User: The target is a YCII-related domain-containing protein from Cellulomonas: MSTQTFVVLLYATEGDWDGADEATKAEYYRQHGDYDDQAADFGVTFLASEALQSVTTAVTLRRSGDDAEVTEGPFAETAEQLGGFYLVTAPNREAVLKHAMLLPEYTIEVREIAQM

The starting design is a 93-residue minibinder: NFAERGLKTKEDVLLYITALTIRYVKNLKEGKFKKAEKVKQIAANVIKRFGIKEKEVEEFFLRSFGEEFNEKEKEEFFEGLKEIMEQAFKLKQ

Predicted complex (target, then binder):
Amino acid sequence: MSTQTFVVLLYATEGDWDGADEATKAEYYRQHGDYDDQAADFGVTFLASEALQSVTTAVTLRRSGDDAEVTEGPFAETAEQLGGFYLVTAPNREAVLKHAMLLPEYTIEVREIAQM
Amino acid sequence: NFAERGLKTKEDVLLYITALTIRYVKNLKEGKFKKAEKVKQIAANVIKRFGIKEKEVEEFFLRSFGEEFNEKEKEEFFEGLKEIMEQAFKLKQ
């Protein structure tokens, strides 16, 4: 009945795709297809989704007073990096998580969008 | 679309289009026509974006998936691909 808005953040190790064989990549696309096609079964509606370019294209701006520093790379260097996101509506966080189980084995962070 | 994150080589693009075509046919067979239409449009957009020819997808499908599909299923794939290609052609018009 009522719905809430969530961001679904997908983290993965860069390079895993390049090393995967064809069967693994095919399964990956099948899993994403199921996620897309079955969203309504969980009460999930997509508002937006985007894939990010490699972290090698990232820059980080840090500011202190009148000073600014721009460094190449993500804000934090970790084994898994943010690769993309979905913005969804859903009845609750549990529905978002159950739906996300259809995706490949990303590390997935779900956070509700603040109501302003 | 996050699924397009891995489209780095022509082989990746052909694999994605093949997967979308299989998904299109599956949704049609299950009577999920609105979902099928959405999948067809996604596939058509990718085909247009990368300039992929129908024959390239056919050859890739047979090379990579031919042993997984019986003759009826292969015909269904080719029919679905033809519909997708017709949609992609309209996008170029």
């Amino acid at each position: 009945m009522s719905t809430q808005t969530f961001v679904v953040l997908l983290y993965a190790t860069e390079g895993d795709w390049d090393g995967a064989d064809e069967a693994t990549k095919a399964e990956y696309y099948r899993q994403h297809g199921d996620y897309d096609d079955q969203a309504a079964d969980f009460g999930v509606t997509f508002l937006a989704s985007e894939a990010l370019q490699s972290v090698t294209t990232a820059v980080t701006l840090r500011r202190s007073g009148d000073d600014a520093e721009v460094t190449e790379g993500p804000f934090a260097e970790t084994a898994e990096q943010l690769g993309g996101f979905y913005l969804v509506t859903a009845p609750n966080r549990e529905a978002v998580l159950k739906h996300a189980m259809l995706l490949p084995e990303y590390t997935i962070e779900v956070r509700e969008i603040a109501q302003m | 679309n996050f699924a397009e994150r891995g489209l780095k080589t022509k082989e990746d693009v052909l694999l994605y289009i093949t997967a979308l075509t299989i998904r299109y046919v599956k949704n049609l067979k299950e009577g999920k026509f609105k979902k099928a239409e959405k999948v067809k449009q996604i596939a058509a957009n990718v085909i247009k974006r990368f300039g992929i020819k129908e024959k390239e997808v056919e050859e890739f499908f047979l090379r990579s998936f031919g042993e997984e599909f019986n003759e009826k299923e292969k015909e269904e794939f080719f029919e679905g691909l033809k519909e997708i290609m017709e949609q992609a052609f309209k996008l170029k018009q």

How does it sit?

Expert: Every structure and binding verdict here comes from prediction, not measurement. On the binder's first helix, Phe2 nestles among target residues including Leu10, His32, Tyr86 and Tyr106. The second helix lies along the target's helical stretch from Glu22 to Asp37, with nonpolar contacts flanked by salt bridges. This design is the initial baseline.

User: Tell me what A3L with R23H does to affinity.

Expert: Binder Ala3 rests against target His32, while binder Arg23 meets target Gly33 and forms salt bridges with Asp36 and Asp37. The mutations sharply lower predicted affinity, leaving no reliable pose. Lost charge pairing or crowding by leucine could be responsible.

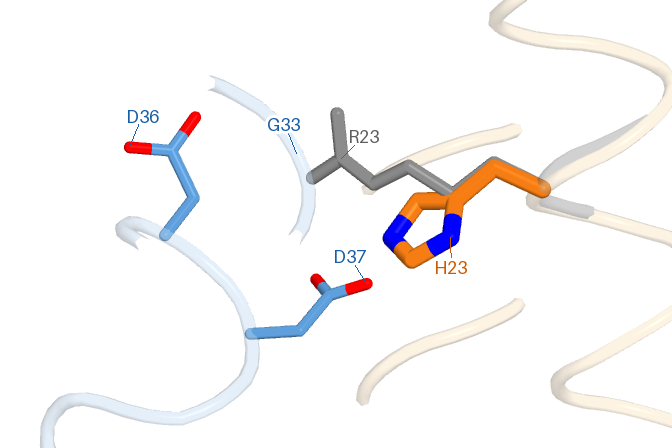
R23H overlaid on the baseline pose, with the old side chain gray, the new one orange, and target Gly33, Asp36 and Asp37 blue. Here and below, any dashes link polar atoms that lie close in one sampled model; the text follows the consensus of the predictions, so the two can differ.

User: Would R5E with L15W hurt the binder's grip?

Expert: Binder Arg5 grazes target Ala12, Ala51 and Gly83; binder Leu15 fits against target Glu22, Lys25, Ala26 and Tyr29. Yes, predicted binding weakens greatly, and the placement becomes uncertain. Tryptophan may be too bulky, though the charge reversal could also matter.

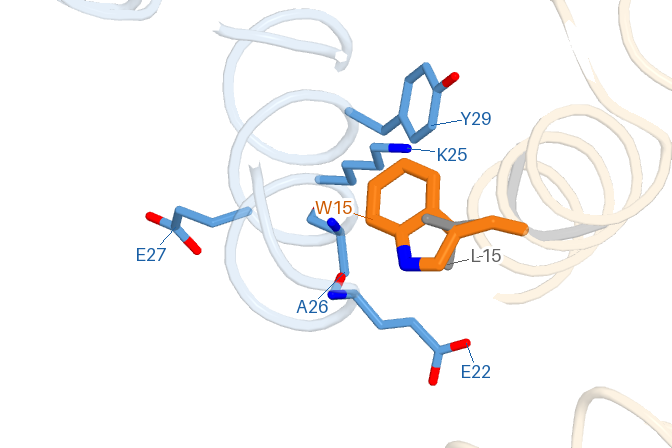
L15W overlaid on the baseline pose, near target Glu22, Lys25, Ala26 and Tyr29.

User: Rank N1S against the baseline.

Expert: Binder Asn1 only brushes target Asp36, Ser49 and Ala51. The designs look equivalent in prediction. Serine keeps a faint contact with Ala51, suggesting this terminal side chain contributes little.

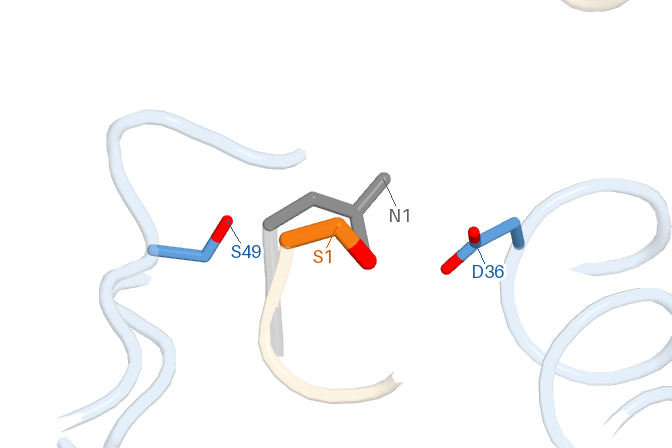
N1S beside target Asp36 and Ser49.

User: Is G6Y predicted to strengthen or weaken binding?

Expert: Binder Gly6 hydrogen-bonds through its backbone to target Trp17. Predicted binding stays about the same, so glycine remains. Tyrosine keeps that bond and leans on Trp17, while binder Arg5 gains a salt bridge to target Glu14 and hydrogen bonds to the target backbone at Leu52 and Gly83. These contacts don't explain the lack of benefit.

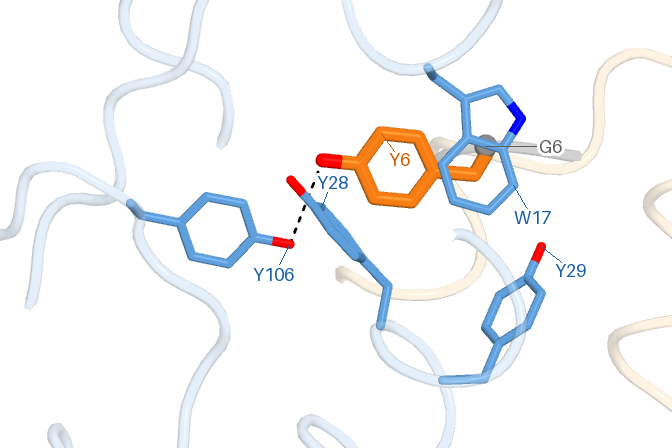
G6Y with target Trp17, Tyr28, Tyr29 and Tyr106.

User: Is L15F with F60W likely to strengthen binding?

Expert: Binder Leu15 and Phe60, the latter on the fourth helix, both touch target Glu22. No, predicted binding is far weaker, with no dependable pose. Enlarging both side chains may overcrowd this patch.

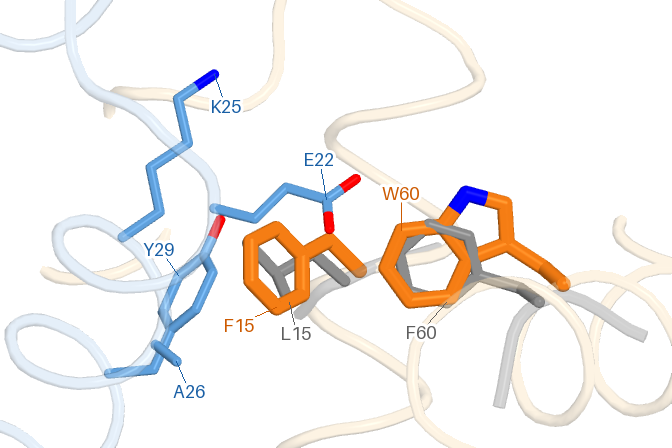
L15F and F60W with target Glu22, Lys25, Ala26 and Tyr29.

User: Help me understand how N27S affects recognition.

Expert: Binder Asn27, on the second helix, hydrogen-bonds to target Asp37. Predicted recognition suffers. Serine makes no lasting contact, probably being too short, and binder Arg23 loses its salt bridge to target Asp36.

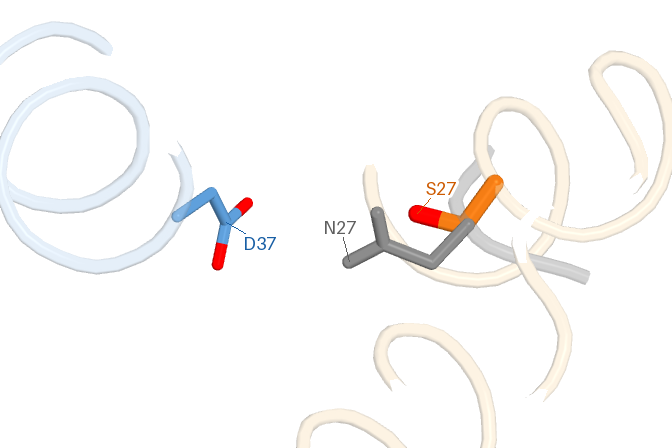
N27S beside target Asp37.

User: What does D12V do to affinity?

Expert: Binder Asp12, early in the second helix, forms a salt bridge with target Lys25. Computed affinity falls steeply, and no convincing pose emerges. Valine cannot pair with lysine's charge, which suggests the bridge is an anchor.

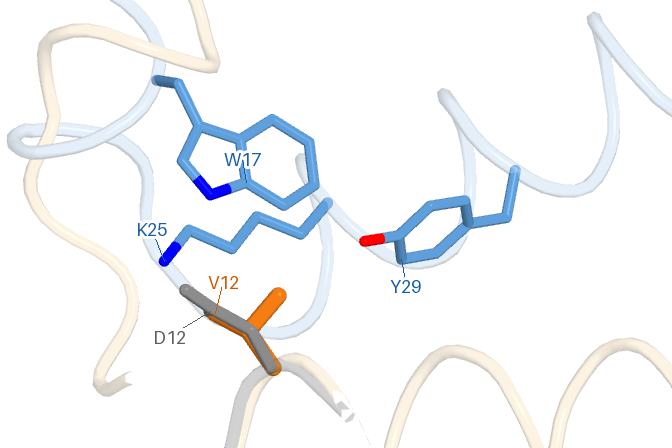
D12V overlaid on the baseline pose, near target Trp17, Lys25 and Tyr29.

User: Would combining F2M with D12V hurt the grip?

Expert: Binder Phe2 occupies the site around target Leu10 and Tyr86, and binder Asp12 pairs with target Lys25. Yes, the modelled grip is much weaker, without a trustworthy pose. D12V does that alone, so methionine's effect is unknown.

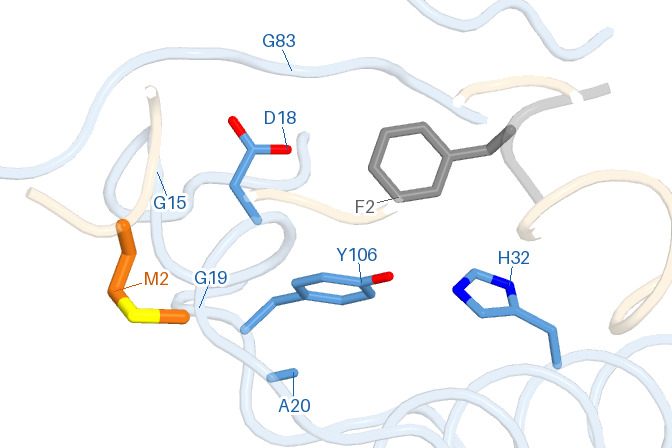
F2M overlaid on the baseline pose, with target residues including His32, Gly83 and Tyr106.

User: Which binds more strongly, A19M or the baseline?

Expert: Binder Ala19, midway along the second helix, just reaches target Tyr29. The variant is predicted to be stronger and becomes the baseline. Methionine lies against target Ala26 and Tyr29, its flexible nonpolar chain probably filling space that alanine leaves empty.

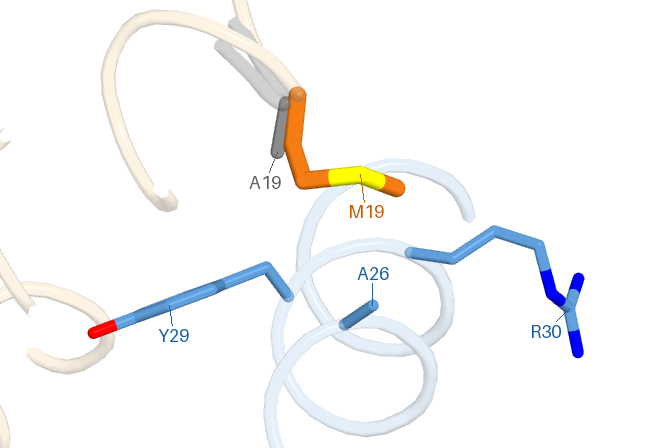
A19M with target Ala26, Tyr29 and Arg30.

User: Is Y16L with M19R predicted to strengthen or weaken binding?

Expert: Binder Tyr16 and Met19 both press against target Tyr29. The pair is predicted to weaken binding greatly, and the pose is unresolved. Losing the aromatic ring may cost packing, or arginine may be repelled by target Arg30.

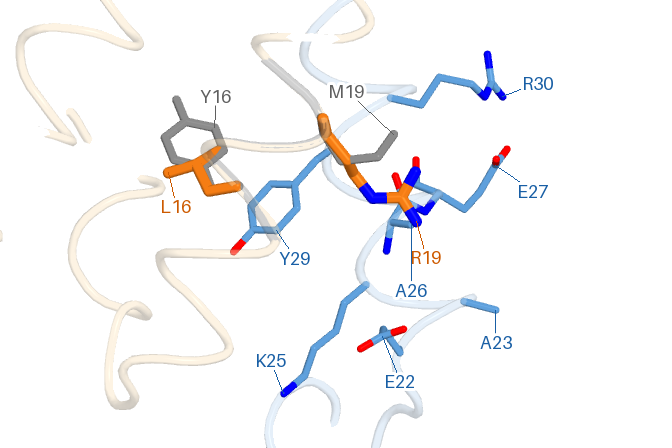
Y16L and M19R overlaid on the baseline pose, with target residues including Ala26, Tyr29 and Arg30.

User: Is F2D with L15R likely to strengthen binding?

Expert: Binder Phe2 sits by target Leu10 and Tyr86, and binder Leu15 by target Lys25 and Tyr29. No, binding is expected to be far weaker, with no reliable placement. Both mutations put charges where nonpolar side chains were tucked in, which is probably costly.

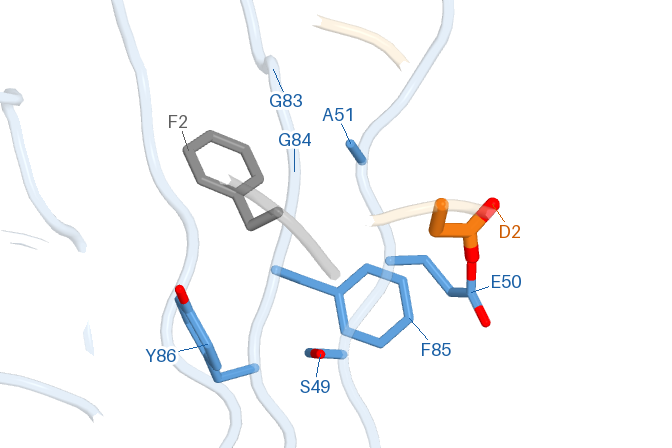
F2D overlaid on the baseline pose, with target residues including Glu50, Ala51 and Tyr86.

User: How does F2P affect recognition?

Expert: Besides target Leu10 and Tyr86, binder Phe2 touches the target's His32, Ala51, Gly83, Gly84 and Tyr106. Predicted recognition improves, and F2P joins the baseline. Proline contacts target Leu10, Ser49, Glu50 and Tyr86, and its backbone hydrogen-bonds to target Tyr28. Binder Arg5 settles against target Gly83, and binder Met19 against target Arg30. The compact ring, well suited to a helix start, may let the binder seat more closely.

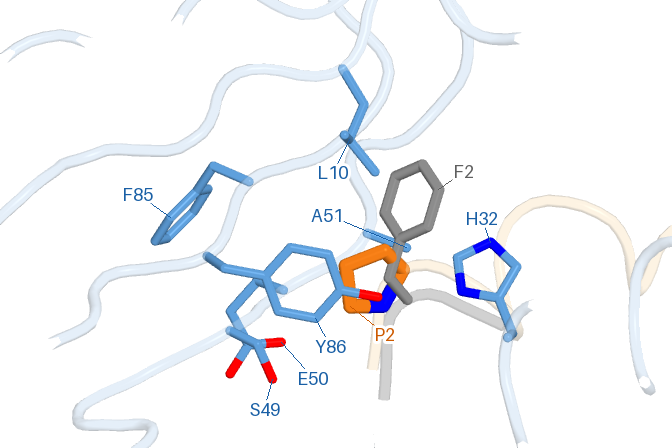
F2P with target residues including Leu10, Ser49, Glu50 and Tyr86.

User: Tell me what N1S with K35L does to affinity.

Expert: Binder Asn1 skims target Asp36, Ser49, Glu50 and Ala51. Binder Lys35, on the third helix, touches target Asp37 and hydrogen-bonds to its backbone. Predicted affinity rises, so both mutations are carried forward. Serine keeps the same light contacts, and leucine stays against Asp37 without the hydrogen bond. The earlier neutral N1S result points toward K35L, but the contacts don't explain the gain.

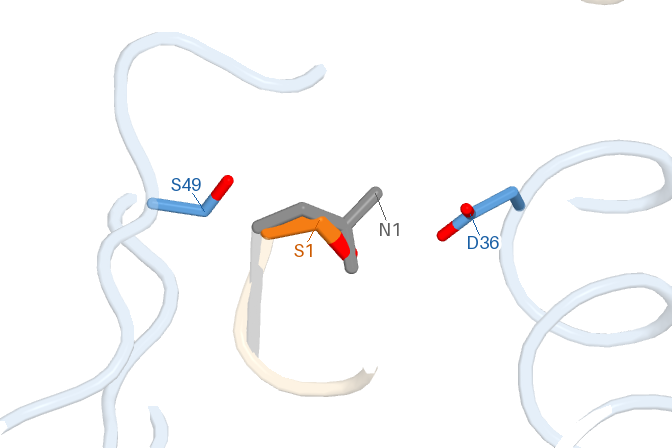
N1S near target Asp36 and Ser49.

User: Would I22R with I42Q hurt the grip?

Expert: Binder Ile22 and Ile42, on the second and third helices, have no consistent target contact. No, predicted binding holds steady, and the baseline stays. Arginine finds no partner, glutamine grazes target Asp36, and binder Pro2 loses its hydrogen bond to target Tyr28. Both mutated positions seem peripheral.

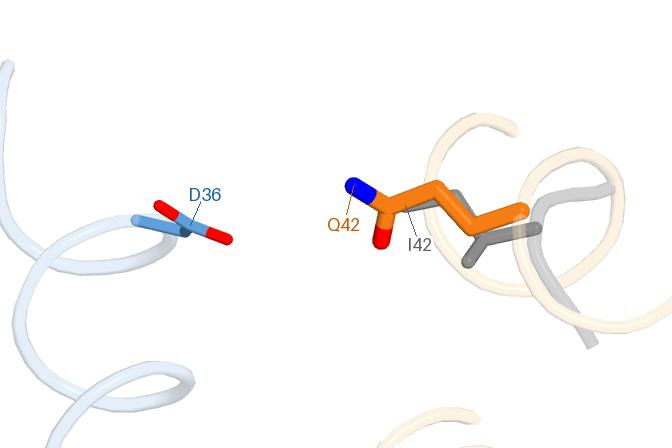
I42Q beside target Asp36.

User: Rank L35F against the baseline.

Expert: Binder Leu35 rests on target Asp37. The baseline is predicted to bind more strongly. Phenylalanine hardly reaches Asp37, perhaps because its rigid ring cannot settle where leucine does.

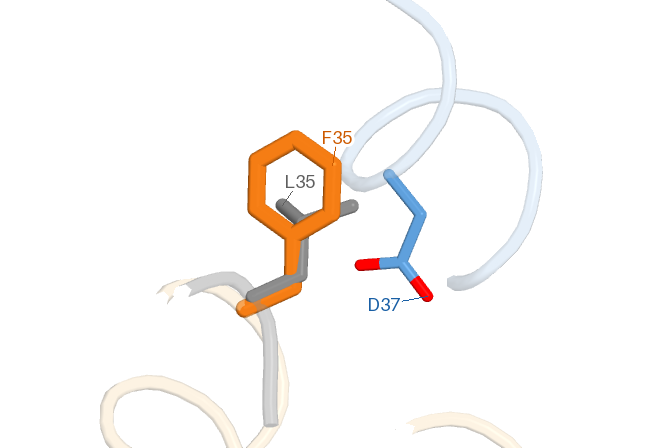
L35F beside target Asp37.

User: Is N27H with M85F predicted to strengthen or weaken binding?

Expert: Binder Asn27 hydrogen-bonds to target Asp37, while binder Met85, on the fifth helix, makes no stable target contact. Predicted binding is about the same, so neither mutation is kept. Histidine retains the bond and lies against Asp37, possibly offsetting the loss of binder Arg23's bridge to target Asp36. Phenylalanine stays off the interface.

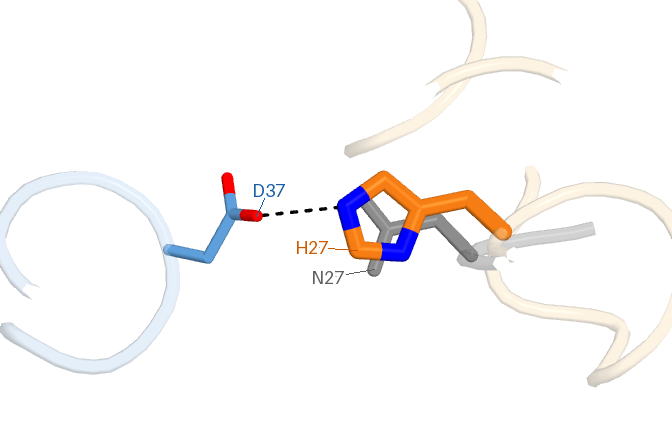
N27H beside target Asp37.

User: Which design is best overall?

Expert: The one carrying N1S, F2P, A19M and K35L, with a confidently modelled interface and far better predicted binding than the start: SPAERGLKTKEDVLLYITMLTIRYVKNLKEGKFKLAEKVKQIAANVIKRFGIKEKEVEEFFLRSFGEEFNEKEKEEFFEGLKEIMEQAFKLKQ

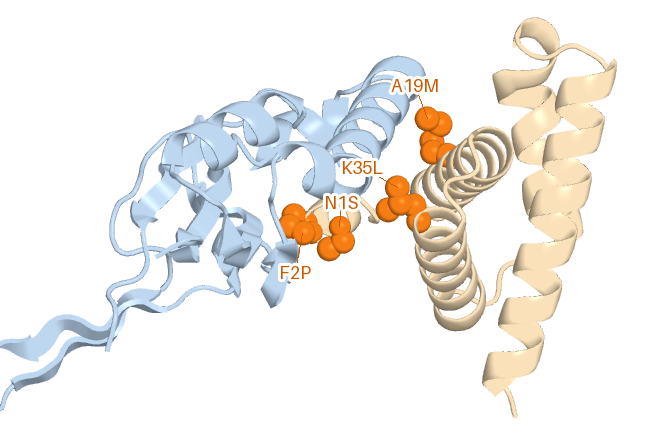
The final complex, with the target pale blue, the binder pale orange, and side chains that differ from the start as orange spheres.

User: What does this target want from a binder?

Expert: The predictions favor a second helix with a hydrophobic middle and charged flanks. Binder Leu15, Tyr16 and a long, flexible Met19 cover the area around target Tyr29. On one side, the binder's acidic Asp12 pairs with target Lys25. On the other, its basic Arg23 meets target Asp36 and Asp37. That Asp37 also suits a hydrogen-bonding partner with enough reach at binder position 27, and leucine over phenylalanine at 35. At binder position 2, compact proline is favored against the target's strands.

They argue against removing the binder's charge at 12 or shortening 27 to serine. Bulky aromatics at 15, charges at 2, 15 or 19, and losing Arg23 also look risky, although that evidence comes only from paired mutations.